# Mutations in a minibinder against a LysR family transcriptional regulator

The target was a LysR family transcriptional regulator from Caballeronia sp. LZ065, possibly a single domain of it.

Target sequence: MNEALIGERAMVRLQPIMLNPQWLRTFAALAELGNFTRAAKRLDLTQAAVSQHVRHLEDALCLLVIRRSRAIELTPAGRALLDYCEAMNRRAGGLMRACPVLQKRPERLE

Starting binder, the first template: SLLKREIRKFKQTALDAGQKAIDRAKAAGSSERELASLAAGIPSVDRHLTDLIIENIPGAEETFEEVEAEFNKKPEWRAFQRELDEFIAQ

Folding the sequences together gives this model.
Amino acid sequence: MNEALIGERAMVRLQPIMLNPQWLRTFAALAELGNFTRAAKRLDLTQAAVSQHVRHLEDALCLLVIRRSRAIELTPAGRALLDYCEAMNRRAGGLMRACPVLQKRPERLE
Amino acid sequence: SLLKREIRKFKQTALDAGQKAIDRAKAAGSSERELASLAAGIPSVDRHLTDLIIENIPGAEETFEEVEAEFNKKPEWRAFQRELDEFIAQ
Repeated sequence: MNEALIGERAMVRLQPIMLNPQWLRTFAALAELGNFTRAAKRLDLTQAAVSQHVRHLEDALCLLVIRRSRAIELTPAGRALLDYCEAMNRRAGGLMRACPVLQKRPERLE
Repeated sequence: SLLKREIRKFKQTALDAGQKAIDRAKAAGSSERELASLAAGIPSVDRHLTDLIIENIPGAEETFEEVEAEFNKKPEWRAFQRELDEFIAQ
């Protein structure tokens, strides 16, 4: 019960912002291409999905993105976060390739 | 173990790339509020990817707990976490 409204308010400030790396890749494509349709095609996503990813980023990191009429820009801090995310995605990908994915099978008694 | 070595690499990358991200944003003249947003975003990326690894790799949760305990003893890791907390508190 120690996470009541006080915990929720503190969680909003210190809350782990659920930044999906896929949303950040979508944003990078938009910043590069300047066009929602091109970004959607590059990423094999619908325009609705691209718009949803952008909205999640804007909601979570309003100080790191600047919404413009047809495009989104990152502040320098936003670019730094994108670079961080890309480095971490590469490291996680390397880990996943080096380690076996769980293959679930019933164990038998002998 | 291979998994523990890989998770150590993951945590070391978080430290190295995180310090670089903060330094670059400072060098670009980012405001304290922009730095606070960056500092809040870094642990969110870490948590998301940590959860993904735990969901897909057997033994990863326990191994993350062990490696996190190791990193929490490192002065450079503690200093970095303190720096993030200071920006977030601004």

All structures and binding effects described here were computed rather than measured, and may be mistaken.

## Design 1

With E34G+P58G, computed binding went down sharply, and the binder could not be placed reliably. Binder E34, in helix 2, had only grazed target L63, L64, T75 and A77, as loop residue P58 had target V101. Such light contacts hardly explained the loss, although the glycines may have loosened the backbone. The template was kept.

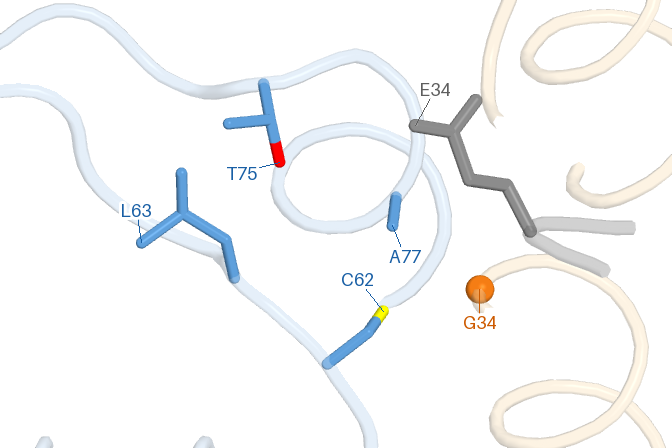
E34G near target C62, L63, T75 and A77, with the old side chain gray, the new one orange and target residues blue. Each close-up shows one of several predicted models, with close polar atoms joined by dashes; the description keeps to bonds found in a majority of the models.

## Design 2

F10L+T13P+A28K was predicted to bind far more weakly and gave no dependable complex. In binder helix 1, F10 and T13 had rested against target M88 and R91, and A28 against target P76. Proline lacks a backbone amide hydrogen, so P13 may have broken this helix.

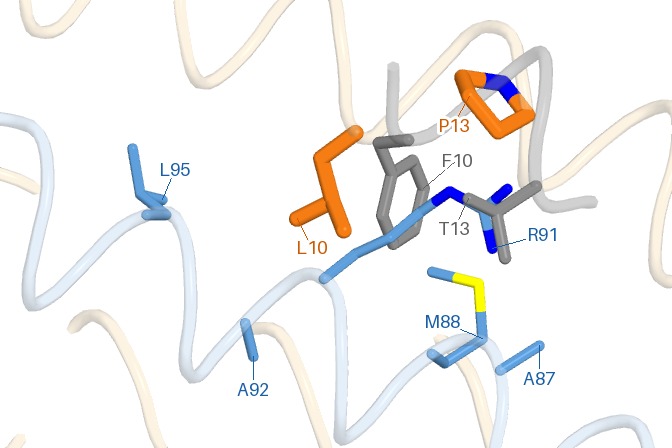
F10L and T13P beside target M88, R91 and A92.

## Design 3

K9E+S37T+D46E left computed binding about level, and the template stood. Binder E9 and T37 kept the contacts with target R91 and L64, respectively. Binder E46 lay against target M88 and gave up the aspartate's hydrogen bond to target Y84, which bonded to the backbone of binder I42 instead, perhaps in compensation.

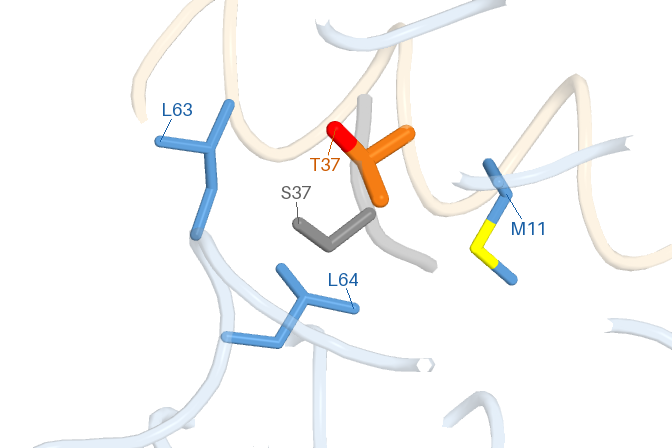
S37T near target M11, L63 and L64.

## Design 4

E6L+K9P+L38F came out far behind in the prediction, with no settled binding mode. Leucine could not reproduce the salt bridge from binder E6 to target R91, and proline again interrupted helix 1. Phenylalanine may also have fitted poorly where binder L38 had met target A80 and L81.

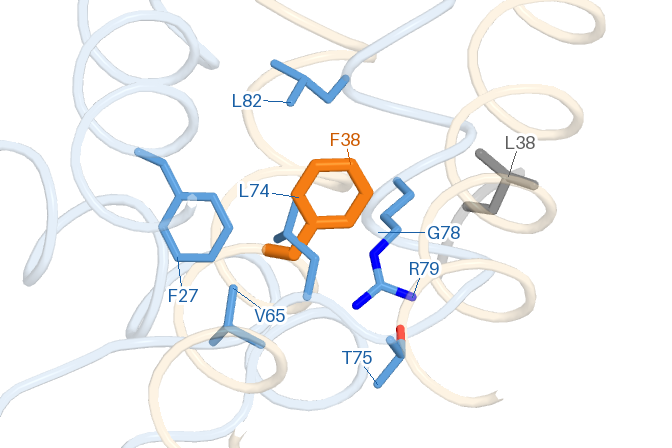
L38F laid onto the template's pose, near target T75, G78, R79 and L82.

## Design 5

The modelled interaction got much weaker with T13E+I42W+H48Y. Binder E13 still touched target M88 and R91, and binder W42 still touched target Y84. Binder Y48, replacing a histidine that skimmed target L19, reached target P21 and L24 and hydrogen-bonded to R25. However, the binder moved and its L38 lost target L81, possibly because of the added bulk.

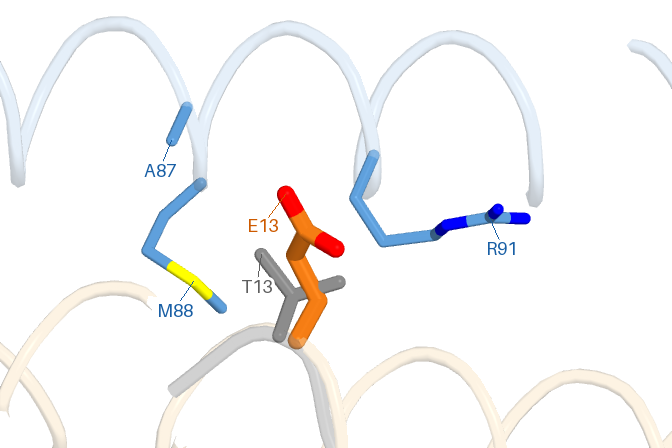
T13E beside target A87, M88 and R91, with the old binder laid onto the new pose.

## Design 6

F10R+A14L+L38V lowered computed binding greatly and left the binder's position uncertain. Binder F10 and A14 had both covered target M88; the mutations brought a positive charge near target R91 and extra bulk into a spot suited to alanine. Binder V38 may have been too short to reach target A80 and L81 as leucine had.

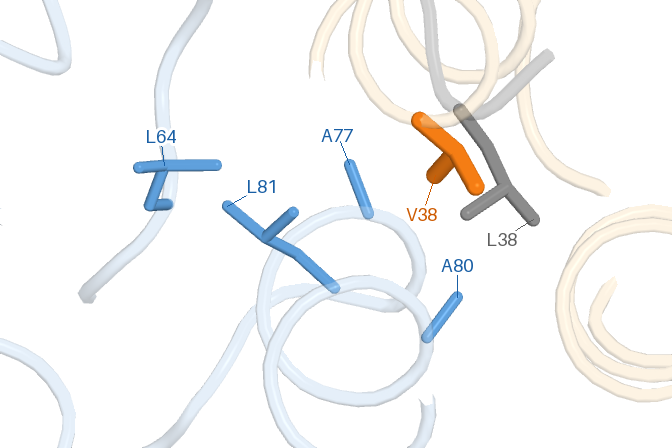
L38V among target L64, A77, A80 and L81.

## Design 7

A28Y+P58L fell far behind in the prediction and produced no trustworthy complex. Binder A28 had sat against target P76, while binder P58 only brushed target V101. Both positions had now changed in two heavily losing designs, hinting that a small residue at 28 or a rigid loop at 58 mattered.

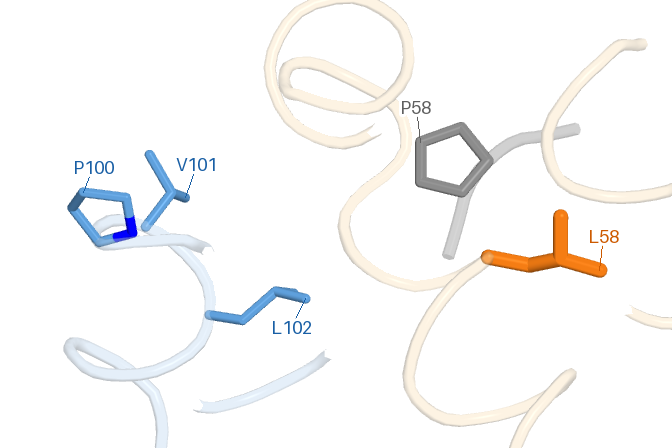
P58L near target P100, V101 and L102.

## Design 8

F10L+S37W made little difference to predicted binding and was not adopted. Binder L10 held the same contacts as phenylalanine, with target M88, R91 and A92, suggesting that a smaller hydrophobic residue sufficed and that F10L was not the main problem in design 2. Binder W37 lay on target A60 and L61, whereas serine had touched L64.

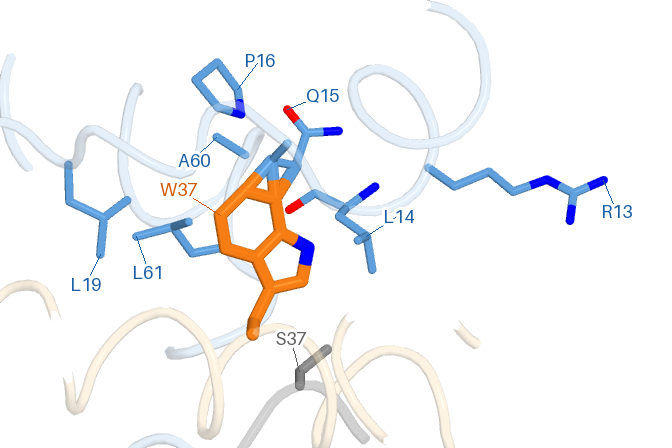
S37W near target P16, L19, A60 and L61.

## Design 9

A40K+V45S+L52F was predicted to bind more tightly and became the template. Binder A40 and L52, both in helix 2, had lacked stable contacts. The longer K40 now lay along target R13 and I17, and F52 met target M96, a favorable pairing of an aromatic ring with methionine.

Binder S45 only skimmed target L24, Y84 and C85, where valine had pressed against L19 and Y84. Meanwhile, binder S44 gained target L19 and binder D46 settled against target Y84. A smaller residue at 45 may have let the helix seat differently, but no mutation could be credited individually.

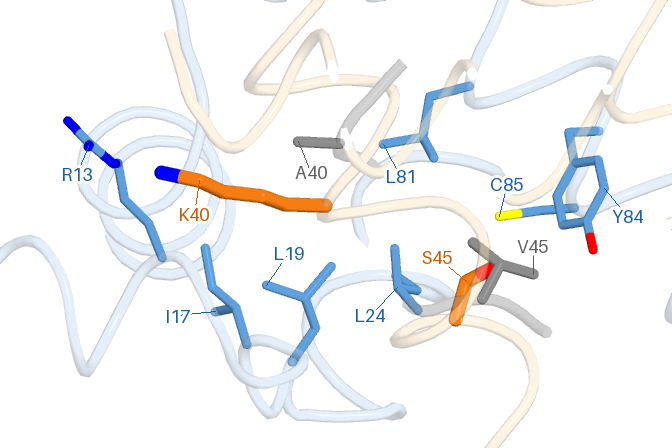
V45S and A40K with target R13, I17, L19, L24, Y84 and C85.

## Design 10

Under I42M+H48Q, the modelled interaction weakened severely. Binder M42 left target Y84 and merely grazed M18, while binder Q48 lost the histidine's contact with target P21. The binder shifted, and its S44 lost both a hydrogen bond to the target I17 backbone and its packing with I17 and L19. Release from this target loop probably outweighed new contacts along helix 1.

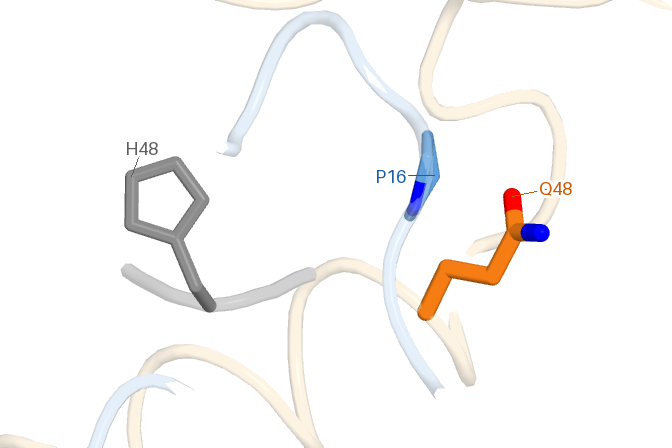
H48Q near target P16, with the old binder laid onto the new pose.

## Design 11

Computed binding went down with K40L+D46I. Binder L40 no longer reached target R13 or I17 and only brushed L61. Binder I46 stayed against target Y84 but lost M88 and could not accept the tyrosine's hydrogen bond. Either loss could have contributed, although glutamate at 46 had been tolerated when target Y84 found another partner.

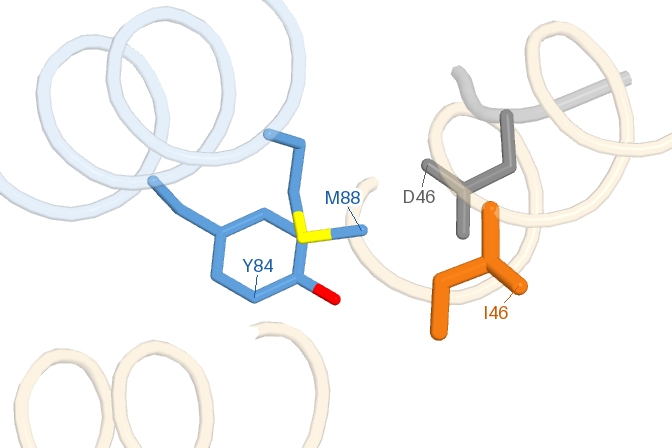
D46I beside target Y84 and M88.

## Design 12

L49A+N56Y+Q90Y was predicted to bind much more weakly, without a well-defined complex. Binder L49 had rested on target M88, N89 and A92, so alanine probably left a gap in the hydrophobic interface. Binder N56 had scarcely reached target M96 and binder Q90 had no regular partner, leaving the tyrosines' effects unclear.

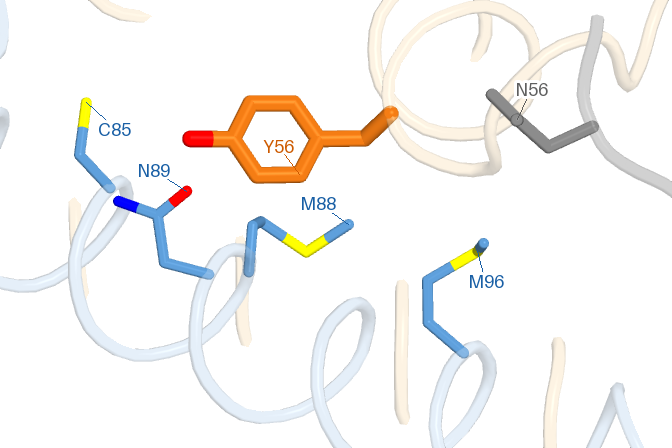
N56Y laid onto the template's pose, near target M88, N89 and M96.

## Design 13

The prediction put K9R+A21N+S44T far behind, and no convincing arrangement emerged. Binder R9 preserved a positive charge where lysine had already been close to target R91. Binder N21 put a larger, polar group where alanine had met target A80, and the branched T44 may have disturbed the serine's hydrogen bond to the target I17 backbone.

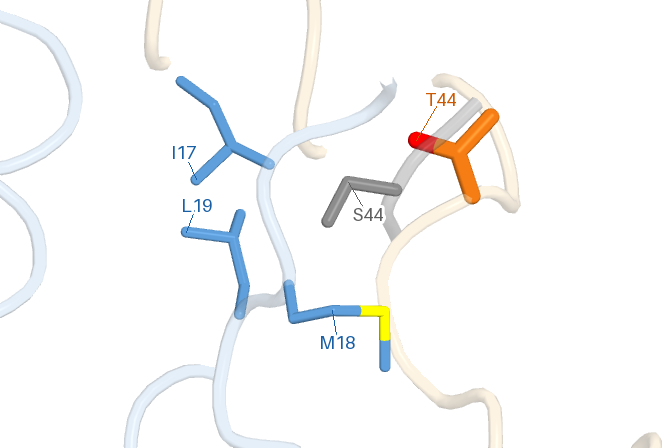
S44T laid onto the template's pose, beside target I17, M18 and L19.

## Design 14

With E6K+A14V+Q90R, computed binding dropped steeply and the complex became ill-defined. Charge reversal at binder position 6 would turn the salt bridge with target R91 into repulsion, and binder V14 may have crowded target M88. Both readings agreed with designs 4 and 6, though neither mutation was isolated. Binder Q90 had no persistent contact to lose.

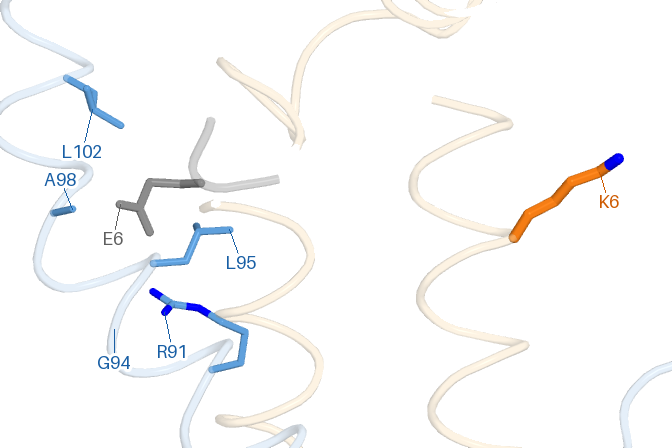
E6K laid onto the template's pose, near target R91, L95 and A98.

## Design 15

G18V+R47T made the modelled interaction far weaker, leaving no credible placement. Binder G18 had lightly touched target Y84, perhaps with too little room for valine. Binder R47 had lain against target M18, which the short threonine might not reach.

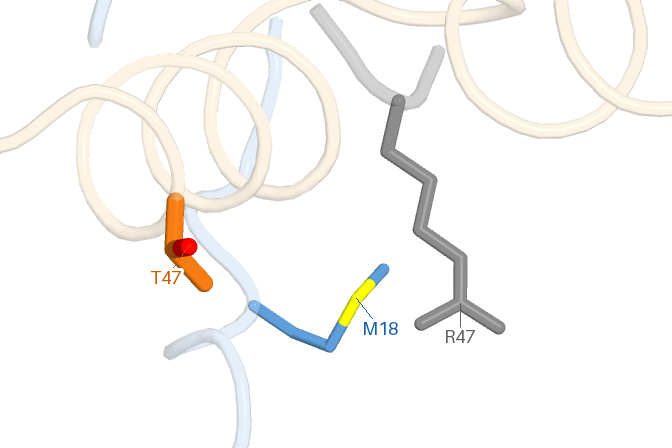
R47T laid onto the template's pose, near target M18.

## Design 16

S37G+I42M came out ahead in the prediction and was carried forward as the template. Binder G37 only skimmed target L61 and C62, giving up the serine's packing and its hydrogen bond to the L61 backbone. Binder M42 kept the contact with target Y84, and binder H48 gained a hydrogen bond to the target L19 backbone.

A slight reseating of helix 2 may have favored that bond. Since I42M also appeared in design 10, the loss there more likely involved H48Q or the combination.

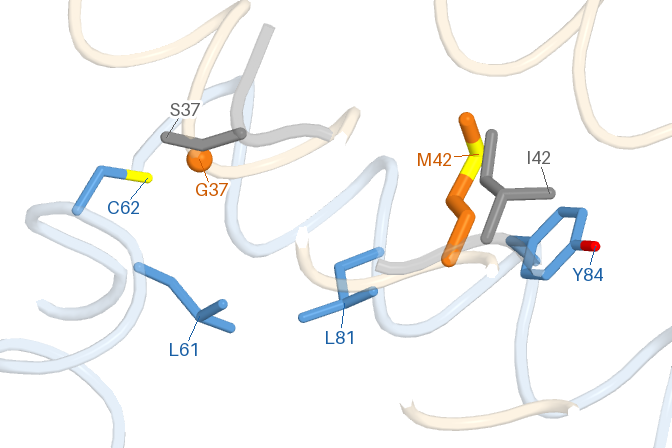
S37G and I42M with target L61, C62, L81 and Y84.

## Design 17

G37W+E68D was predicted to bind far more weakly. Binder W37 made only glancing contact with target L61. Binder D68, in helix 3, hydrogen-bonded to target Y84, where glutamate had had no steady partner, but the binder shifted and both its S44 and H48 lost target L19. Tryptophan at 37 had been tolerated in design 8, so any penalty from its bulk presumably depended on context.

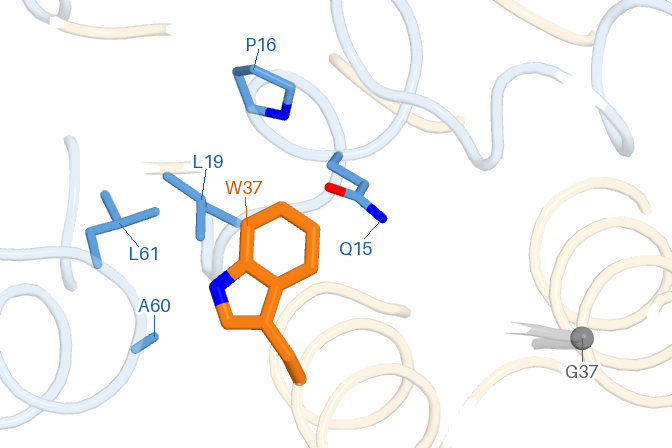
G37W near target P16, L19, A60 and L61, with the old binder laid onto the new pose.

## Design 18

Computed binding was essentially unchanged by L2W+T13M+H48Y, and the template was retained. Binder W2 reached target A98, C99 and P100, where leucine had made no lasting contact, and binder M13 kept target A87, M88 and R91. The binder shifted, and its Y48 stayed on target P21 without the histidine's bond to L19. Gain and loss may have cancelled.

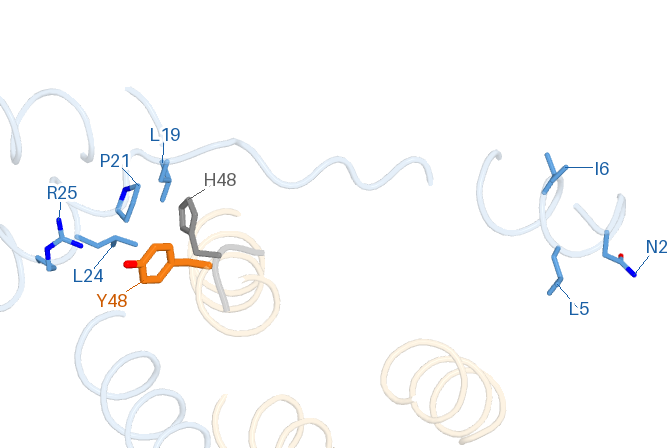
H48Y near target L19, P21, L24 and R25.

## What the predictions favor

Design 16 was the best overall. It carried S37G+A40K+I42M+V45S+L52F and was predicted to bind far more tightly than the starting binder, with a confidently modelled interface.

Final binder: SLLKREIRKFKQTALDAGQKAIDRAKAAGSSERELAGLAKGMPSSDRHLTDFIIENIPGAEETFEEVEAEFNKKPEWRAFQRELDEFIAQ

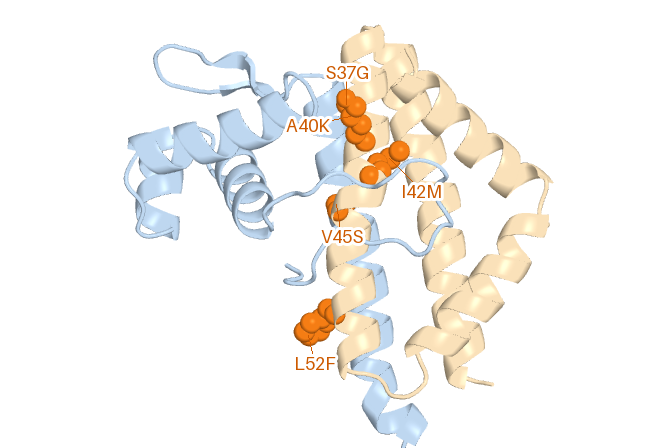
The final complex, with the target pale blue, the binder pale orange and side chains that differ from the start as orange spheres.

The predictions favored two intact binder helices covering the target surface from P76 to C99. Hydrophobic side chains carried its center: phenylalanine or leucine at binder position 10 and L49 on target M88 and A92, L38 on target A80 and L81, and methionine or isoleucine at 42 on target Y84. Binder F52, I53 and I57 extended this cover over target L95, M96 and C99. Small residues appeared to suit binder positions 14, 18, 21 and 28.

Polar groups completed the modelled interface. Binder E6, R24 and D51 formed salt bridges with target R91, D83 and R9, respectively, and binder D46 hydrogen-bonded to target Y84. Binder S44 and H48 bonded to the backbone of target I17 and L19.

Because mutations always came in groups, the cautions remain inferences. The predictions argued against proline within helix 1, added positive charge beside target R91, shortening binder L49, replacing binder L38 or P58, and enlarging the small residues of helix 1. New contacts brought no net benefit when the binder also lost its hold on target I17 or L19.